Scientist: Which surface of the target does the binder cover?

Colleague: Mostly a stretch of beta strands with exposed hydrophobic side chains, bordered by charged residues and loops. The target is a SnoaL-like domain-containing protein from Actinomycetes.

Scientist: Here is the target sequence: MPETEQDKLAVVEKLIEAFNKPDFAALEDILAEDIVFSHKNKGMEGSGREQLISNIKMMNDAFPGRTITATKRGAVVGDVVFREAEWGGTAAVDVPGFAKAGEKAHLDTMTIFVIRGGRIHEWSDFG

And the starting design, an 89-residue minibinder: MKFKLDKKSDERIRFALEIIEKAIEKILASFGSDSGNSKEQYIKDIETLISIYEQIVESLSDKEFRKKYSKKLDELIKKLEEKIKKFKE

The two are predicted to dock like this:
């Protein structure tokens, strides 16, 4: 069954909700097992659902209550979702090069997702 | 002659092009100074984004937007070529 544009947007919104909560069981259902992920302009990349969830858990420990905001602007082209939003959080510990304990941190994010079969197969952040 | 465009669709397509452009500029700004990625990986990443950009530009029905974004694509390609040339020297 081909996914509609709205179906692909709904997958992304479910991901953001699960990321923010956080709901790791929901993340496991939404993320493809072989997902490729990156923050391209920061030289970070990796693959695999287990690794990505582990990275998100570490981020949550460092920034409890961090969130990605609702979509500021978005578009779907084929299987690809383009999304502009913001990431924010308050550091619980010193994160060298990024934030000191107690400090609020903020990123203007540009994100490219690839959606197939109701799951996220690629998650590329820029910002 | 004026095209009858789905303005909402064209605005979303133009935003996708803007995101790709910003992504390419972010990678170009990091080129050669980031110990986390090789030069070859950065080039491959930009070439992939340019390919996507080109496909999206070709899908635009408004001739003036297509012309505008084709020109921007040419500028992005030139920037990439200059970075590659600089690294070969």

Colleague: Its first two helices supply most of the contacts. Every structure and outcome here is computed, and none has been confirmed by experiment. Each round compares a mutation with the reference, the best design so far.

Scientist: In the binder's first helix, Arg12 forms a salt bridge with target Glu5 and rests on Ala75. What is the net effect of arginine 12 to phenylalanine?

Colleague: A predicted loss in binding, with no reliable placement on the target. The ring cannot pair with Glu5 and probably suits this partly polar spot poorly.

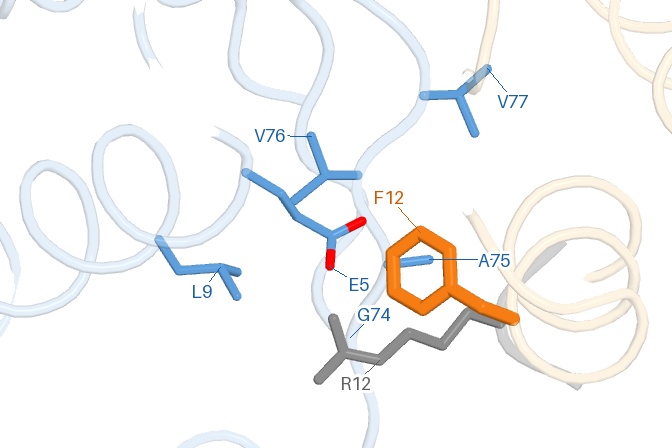
Arginine 12 to phenylalanine, overlaid on the reference pose near target Glu5 and Ala75, with the old side chain gray, the new one orange and target residues blue. Here and below, any dashes link polar atoms that lie close in one sampled model; some don't hold up in repeat predictions, and the text doesn't count them.

Scientist: Binder Ala16, one turn along, lies against target Phe82. Does binding rise after alanine 16 to leucine?

Colleague: No, it is predicted to fall, and the pose becomes uncertain. There may be too little room for leucine between helix and strands.

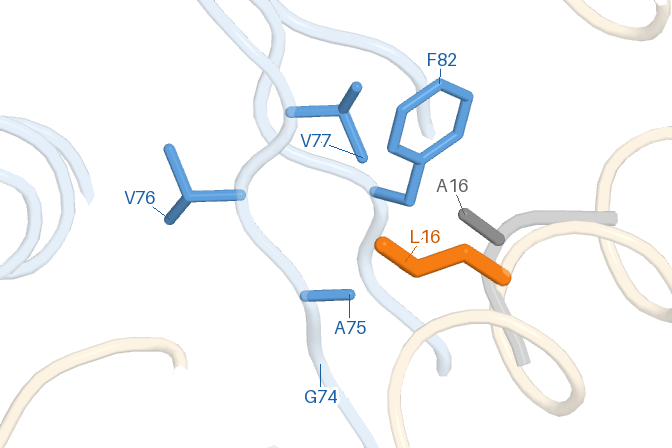
Alanine 16 to leucine, overlaid on the reference pose near target Val77 and Phe82.

Scientist: Late in that helix, binder Ser30 hydrogen-bonds to the backbone of target Asn41. Is serine 30 to glutamine better, worse or equivalent?

Colleague: A worse binder in the prediction, lacking a dependable pose. Glutamine can also hydrogen-bond, but may be too long to preserve that geometry.

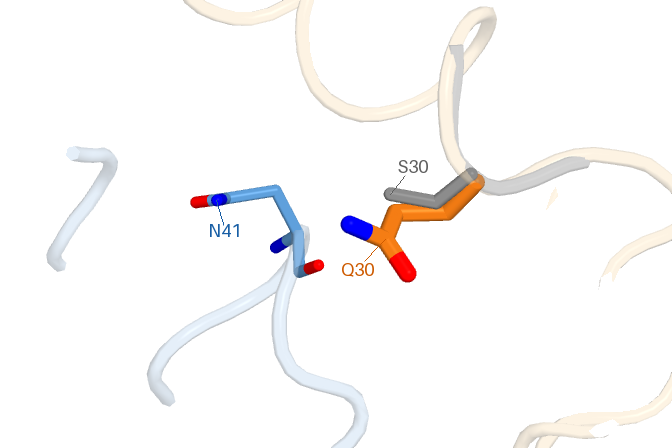
Serine 30 to glutamine, overlaid on the reference pose beside target Asn41.

Scientist: Binder Ala23, in the first helix, touches target Phe126. Is binding enhanced by alanine 23 to tyrosine?

Colleague: No, predicted binding is diminished, and no convincing complex emerges. Aromatic rings can stack, but this one likely crowds a surface that alanine already reaches.

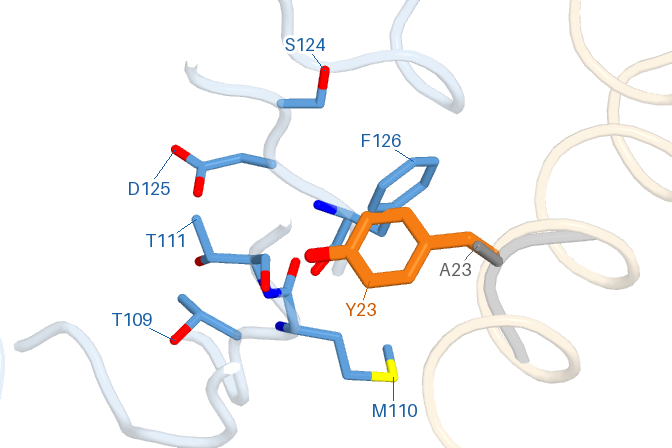
Alanine 23 to tyrosine, overlaid on the reference pose near target Met110 and Phe126.

Scientist: In the second helix, binder Tyr42 only grazes target Lys40 and Gly43. Is tyrosine 42 to lysine predicted to be the better binder?

Colleague: No, predicted worse, with its placement in doubt. Such faint contacts explain little, though a positive charge near target Lys40 could be unwelcome.

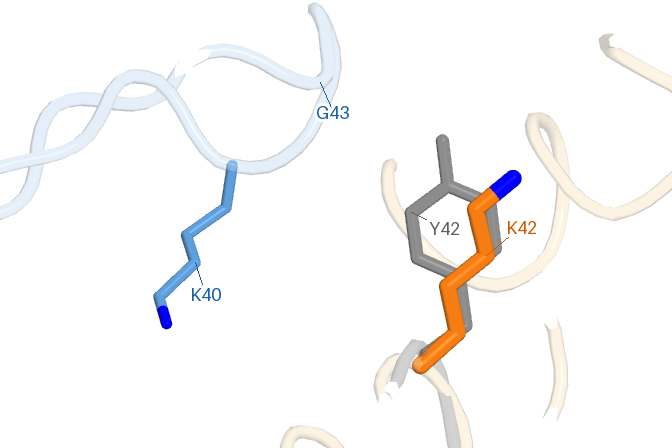
Tyrosine 42 to lysine, overlaid on the reference pose near target Lys40 and Gly43.

Scientist: Binder Asn37, in the loop between those helices, sits against target Gly43. How does asparagine 37 to lysine affect complex formation?

Colleague: It is predicted to be disfavoured, and the binder finds no settled position. A long, positive side chain may fit badly beside the target loop bearing Lys40.

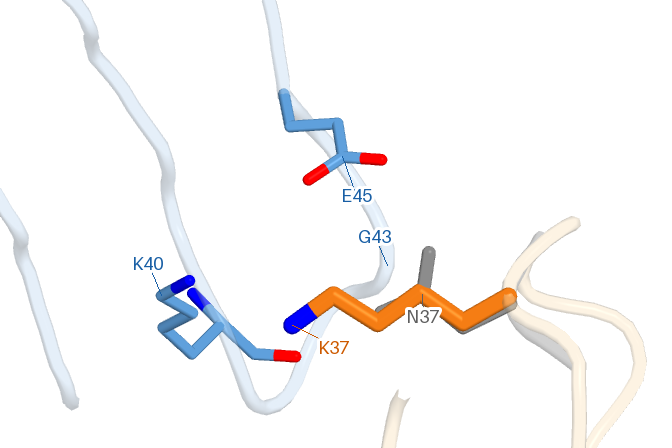
Asparagine 37 to lysine, overlaid on the reference pose near target Lys40, Gly43 and Glu45.

Scientist: Back to binder Ala16, against target Phe82. What does alanine 16 to glutamate do to binding overall?

Colleague: A net loss is predicted, again without a trustworthy pose. Burying a charge is costly, and since leucine also fares worse, size is the likely common problem.

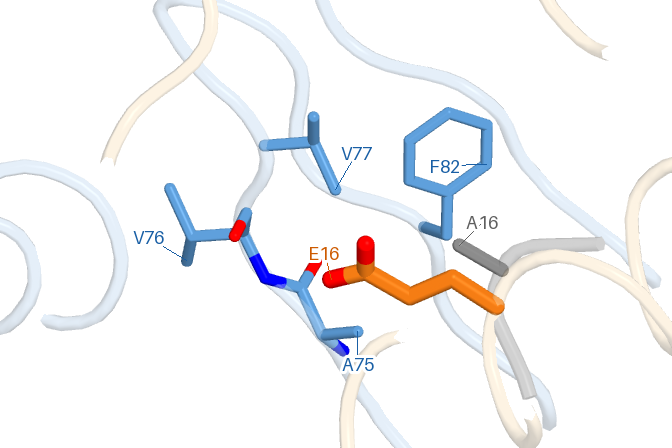
Alanine 16 to glutamate, overlaid on the reference pose near target Val77 and Phe82.

Scientist: Binder Ile20, a turn further on, also contacts target Phe82. Does isoleucine 20 to glutamine raise binding?

Colleague: No, predicted binding drops and the docking is uncertain. A polar amide is probably a poor partner for that hydrophobic ring. The starting design remains the reference.

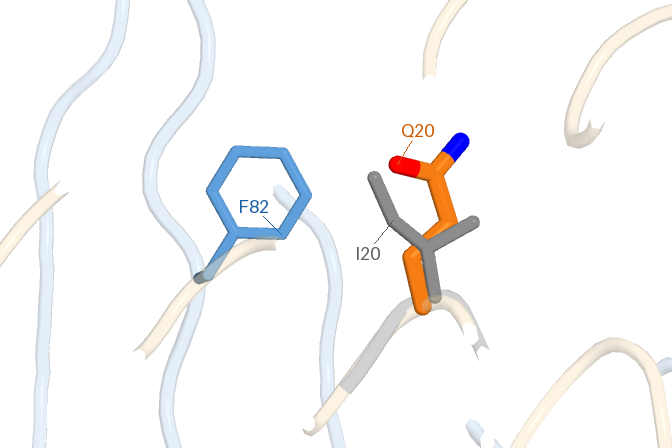
Isoleucine 20 to glutamine, overlaid on the reference pose beside target Phe82.

Scientist: Binder Lys22, in the first helix, touches target Met110 and lies near the similarly positive Arg73. How does lysine 22 to aspartate rate: better, worse or equivalent?

Colleague: A better binder, as modelled. Asp22 forms a salt bridge with target Arg73, although it also sits near the negative Glu84. The pose shifts: binder Glu18 gives up its bridge to Arg73, binder Ile19 moves from target Phe82 to Arg73 and Gly74, and binder Ala23 from target Phe126 to Met110. Turning repulsion into attraction likely drives the gain. This becomes the reference.

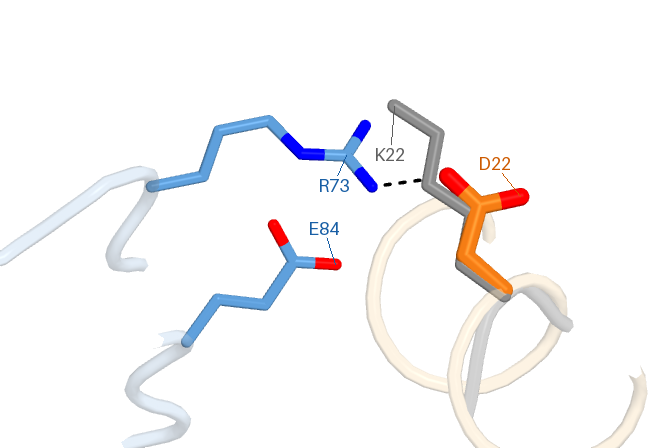
Lysine 22 to aspartate near target Arg73 and Glu84, with the old binder overlaid on the new pose.

Scientist: Binder Arg12 still pairs with target Glu5. Does arginine 12 to glutamine enhance binding?

Colleague: Yes, it is predicted to be greatly enhanced, and the mutation is carried forward. Gln12 trades the salt bridge for a hydrogen bond to the backbone of target Val76. Elsewhere, binder Phe15 leaves target Arg73, and binder Asp45 loses a hydrogen bond to the backbone of target Asn41. Glutamine's amide probably satisfies an exposed strand backbone, which the phenylalanine tried on the starting design could not do.

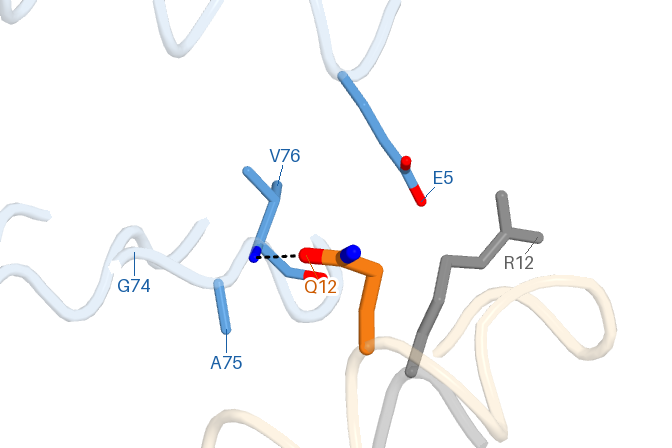
Arginine 12 to glutamine near target Glu5, Ala75 and Val76.

Scientist: In the second helix, binder Ile52 leans on target Phe82. Is isoleucine 52 to threonine expected to bind better?

Colleague: No, predicted comparable, so the reference stands. Thr52 still reaches Phe82, perhaps because it retains isoleucine's branched shape and a methyl group.

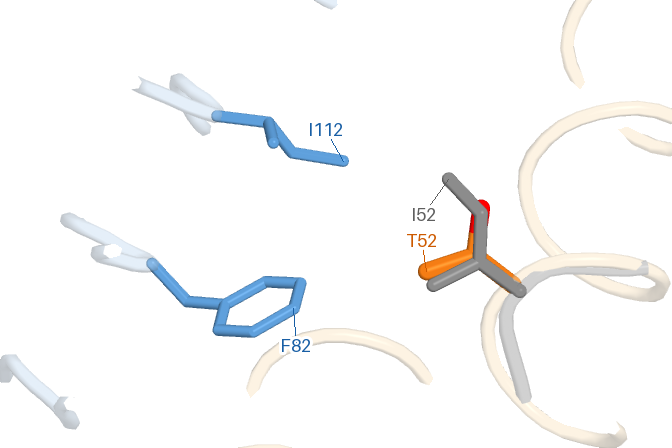
Isoleucine 52 to threonine near target Phe82 and Ile112.

Scientist: Binder Gln41, early in that helix, touches target Lys40 and Asn41 and hydrogen-bonds to the Lys40 backbone. What does glutamine 41 to asparagine mean for complex formation?

Colleague: It is predicted to be unaffected, and the mutation is not kept. The shorter amide retains both interactions with target Lys40 but lets go of target Asn41. Binder Asn37 gains a hydrogen bond to that residue's backbone, binder Tyr42 settles against it, and binder Asp34 pairs with target Lys42. The additions apparently bring no net advantage.

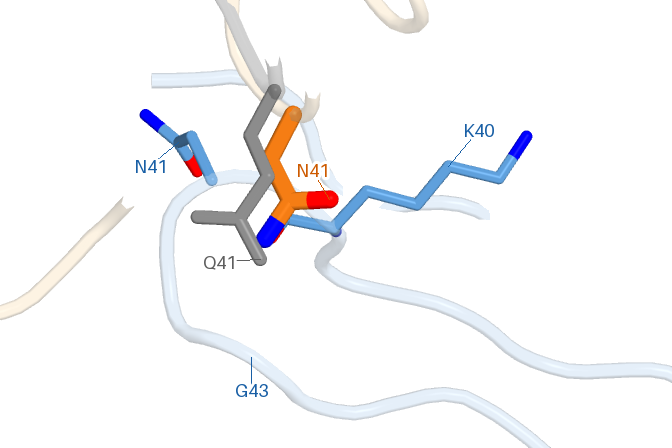
Glutamine 41 to asparagine near target Lys40, Asn41 and Gly43.

Scientist: Binder Glu54, also in the second helix, has no consistent contact with the target. What is the net effect of glutamate 54 to lysine?

Colleague: No net effect is predicted, leaving the reference unchanged. Lys54 also stays clear of the target, which probably makes the charge reversal harmless. Further off, binder Tyr42 gains contact with target Asn41.

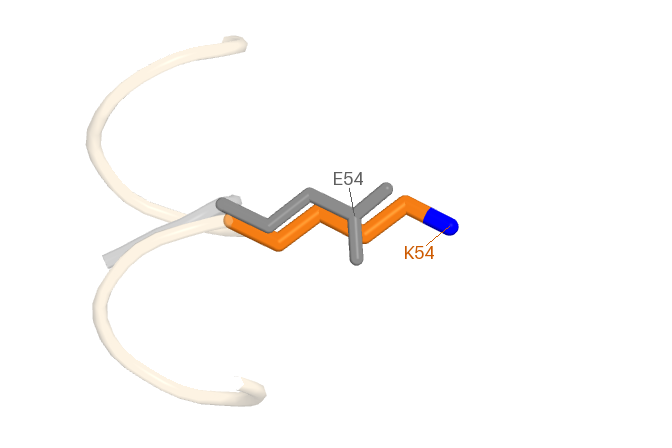
Glutamate 54 to lysine, with no target residue near enough to draw.

Scientist: In this reference, the binder's loop residue Asn37 rests on target Asn41. Does binding rise with asparagine 37 to lysine here?

Colleague: No, it falls in the prediction, as on the starting design. Lys37 merely brushes target Lys40, Asn41 and Gly127. Binder Asp45 gains contact with target Lys40, but binder Gln41 stops nestling against that loop. Lysine seems to disturb a fit that the compact, neutral asparagine allows.

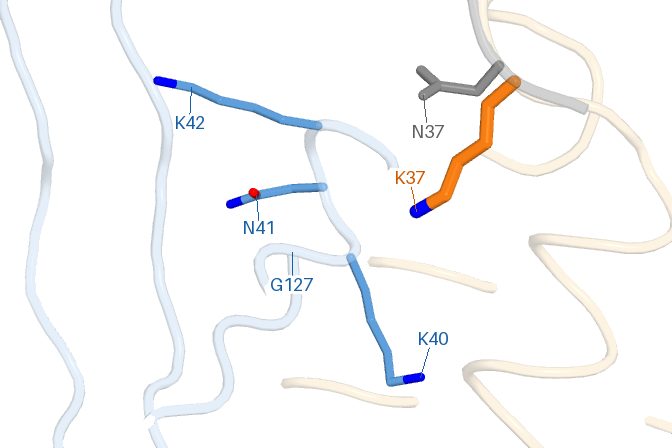
Asparagine 37 to lysine near target Lys40, Asn41, Lys42 and Gly127.

Scientist: Binder Lys4, in the N-terminal loop, just skims target Gly78 and Asp79. Is lysine 4 to tyrosine better, worse or equivalent?

Colleague: A far worse binder by prediction. Tyr4 skims the same residues, while binder Lys26 gains a salt bridge with target Glu84 and binder Ile19 loses contact with it. Lost attraction to target Asp79 might contribute, but the contacts do not explain so large a drop.

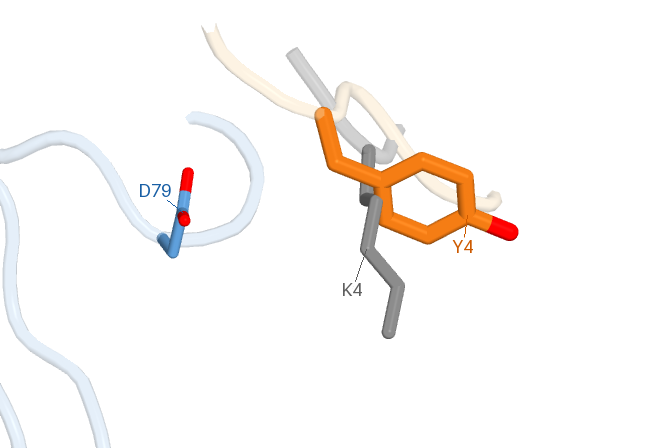
Lysine 4 to tyrosine beside target Asp79.

Scientist: Returning to binder Ile20 on target Phe82, is binding enhanced by isoleucine 20 to leucine?

Colleague: No, predicted binding is essentially unaltered, so isoleucine stays. Leu20 holds on to Phe82. Binder Leu49 gains target Met110 and binder Tyr42 gains target Asn41, while binder Ile19 loses target Glu84. Given the earlier glutamine result, hydrophobic character seems to matter more here than exact branching.

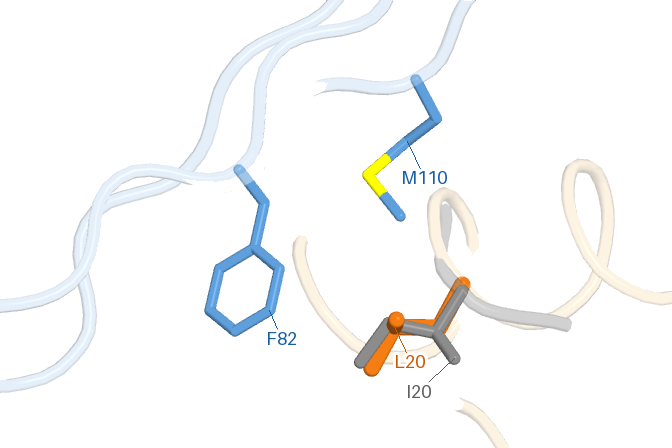
Isoleucine 20 to leucine near target Phe82 and Met110.

Scientist: Binder Leu49, in the second helix, lies on target Phe126. Is leucine 49 to lysine predicted to bind better?

Colleague: No, predicted far worse, with no credible pose. It likely forces a charge into the hydrophobic patch of target Met110, Ile112 and Phe126.

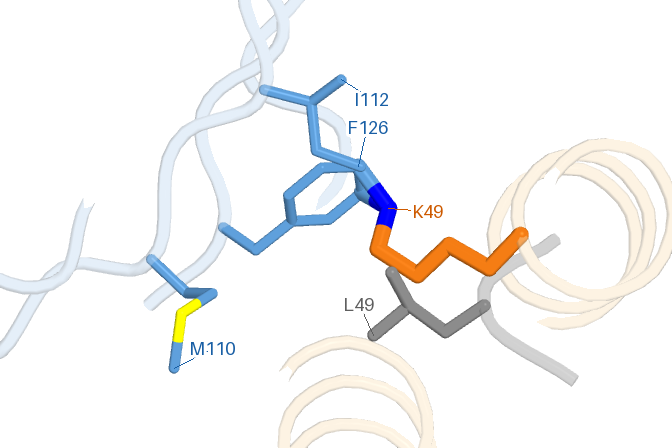
Leucine 49 to lysine near target Met110, Ile112 and Phe126.

Scientist: Binder Phe15, in the first helix, now makes only a glancing contact with target Ala75. How does phenylalanine 15 to isoleucine affect complex formation?

Colleague: It is predicted to be favoured, and the mutation is kept. Ile15 fits against target Arg73 and Ala75. Binder Ile19 regains target Phe82, binder Tyr42 meets target Asn41, and binder Lys26 moves away from the similarly charged target Lys72. The smaller side chain probably lets the helix sit more snugly on the strands.

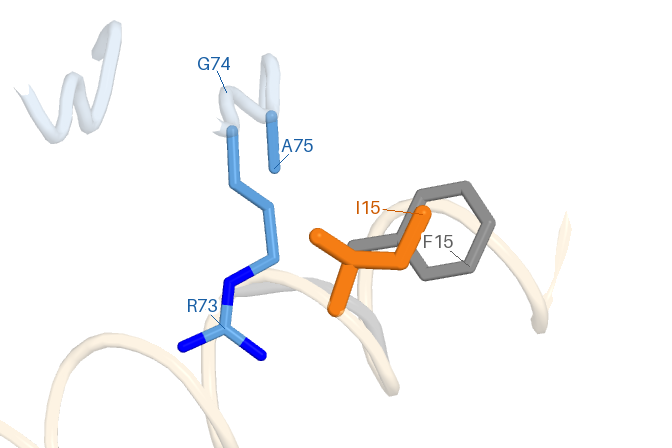
Phenylalanine 15 to isoleucine near target Arg73, Gly74 and Ala75.

Scientist: Which design comes out best overall?

Colleague: The one combining lysine 22 to aspartate, arginine 12 to glutamine and phenylalanine 15 to isoleucine. It is predicted to bind far better than the start, with a confidently modelled interface.

Its sequence is: MKFKLDKKSDEQIRIALEIIEDAIEKILASFGSDSGNSKEQYIKDIETLISIYEQIVESLSDKEFRKKYSKKLDELIKKLEEKIKKFKE

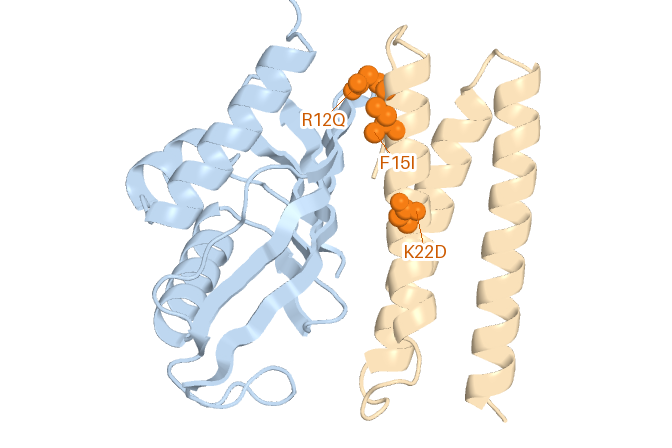
The whole final complex, with the target pale blue, the binder pale orange and the side chains that differ from the start as orange spheres.

Scientist: So what does this target want from a binder?

Colleague: The predictions favour a hydrophobic centre. Binder Ala16, Ile19, Ile20, Ile52 and Ile56 gather around target Phe82, Ala23 meets target Met110, and Leu49 covers target Phe126. Binder Phe3, Leu5 and Ile13 extend that cover toward target Val77 and Val80, though their roles are untested. Positions 16 and 23 appear to need small side chains, and 20 and 49 hydrophobic ones, while 52 tolerates threonine.

Around that centre, they favour a compact hydrophobic residue at binder position 15, an acid at 22 facing target Arg73, and a neutral amide at 12 reaching the backbone of target Val76. Either amide serves at binder position 41, beside target Lys40.

They argue against bulk at binder positions 16 and 23, glutamine at 20, and lysine at 22, 37 or 49. On the starting design, phenylalanine at 12, glutamine at 30 and lysine at 42 are also disfavoured. Even a faint contact deserves caution, since replacing binder Lys4 with tyrosine carries a large predicted cost.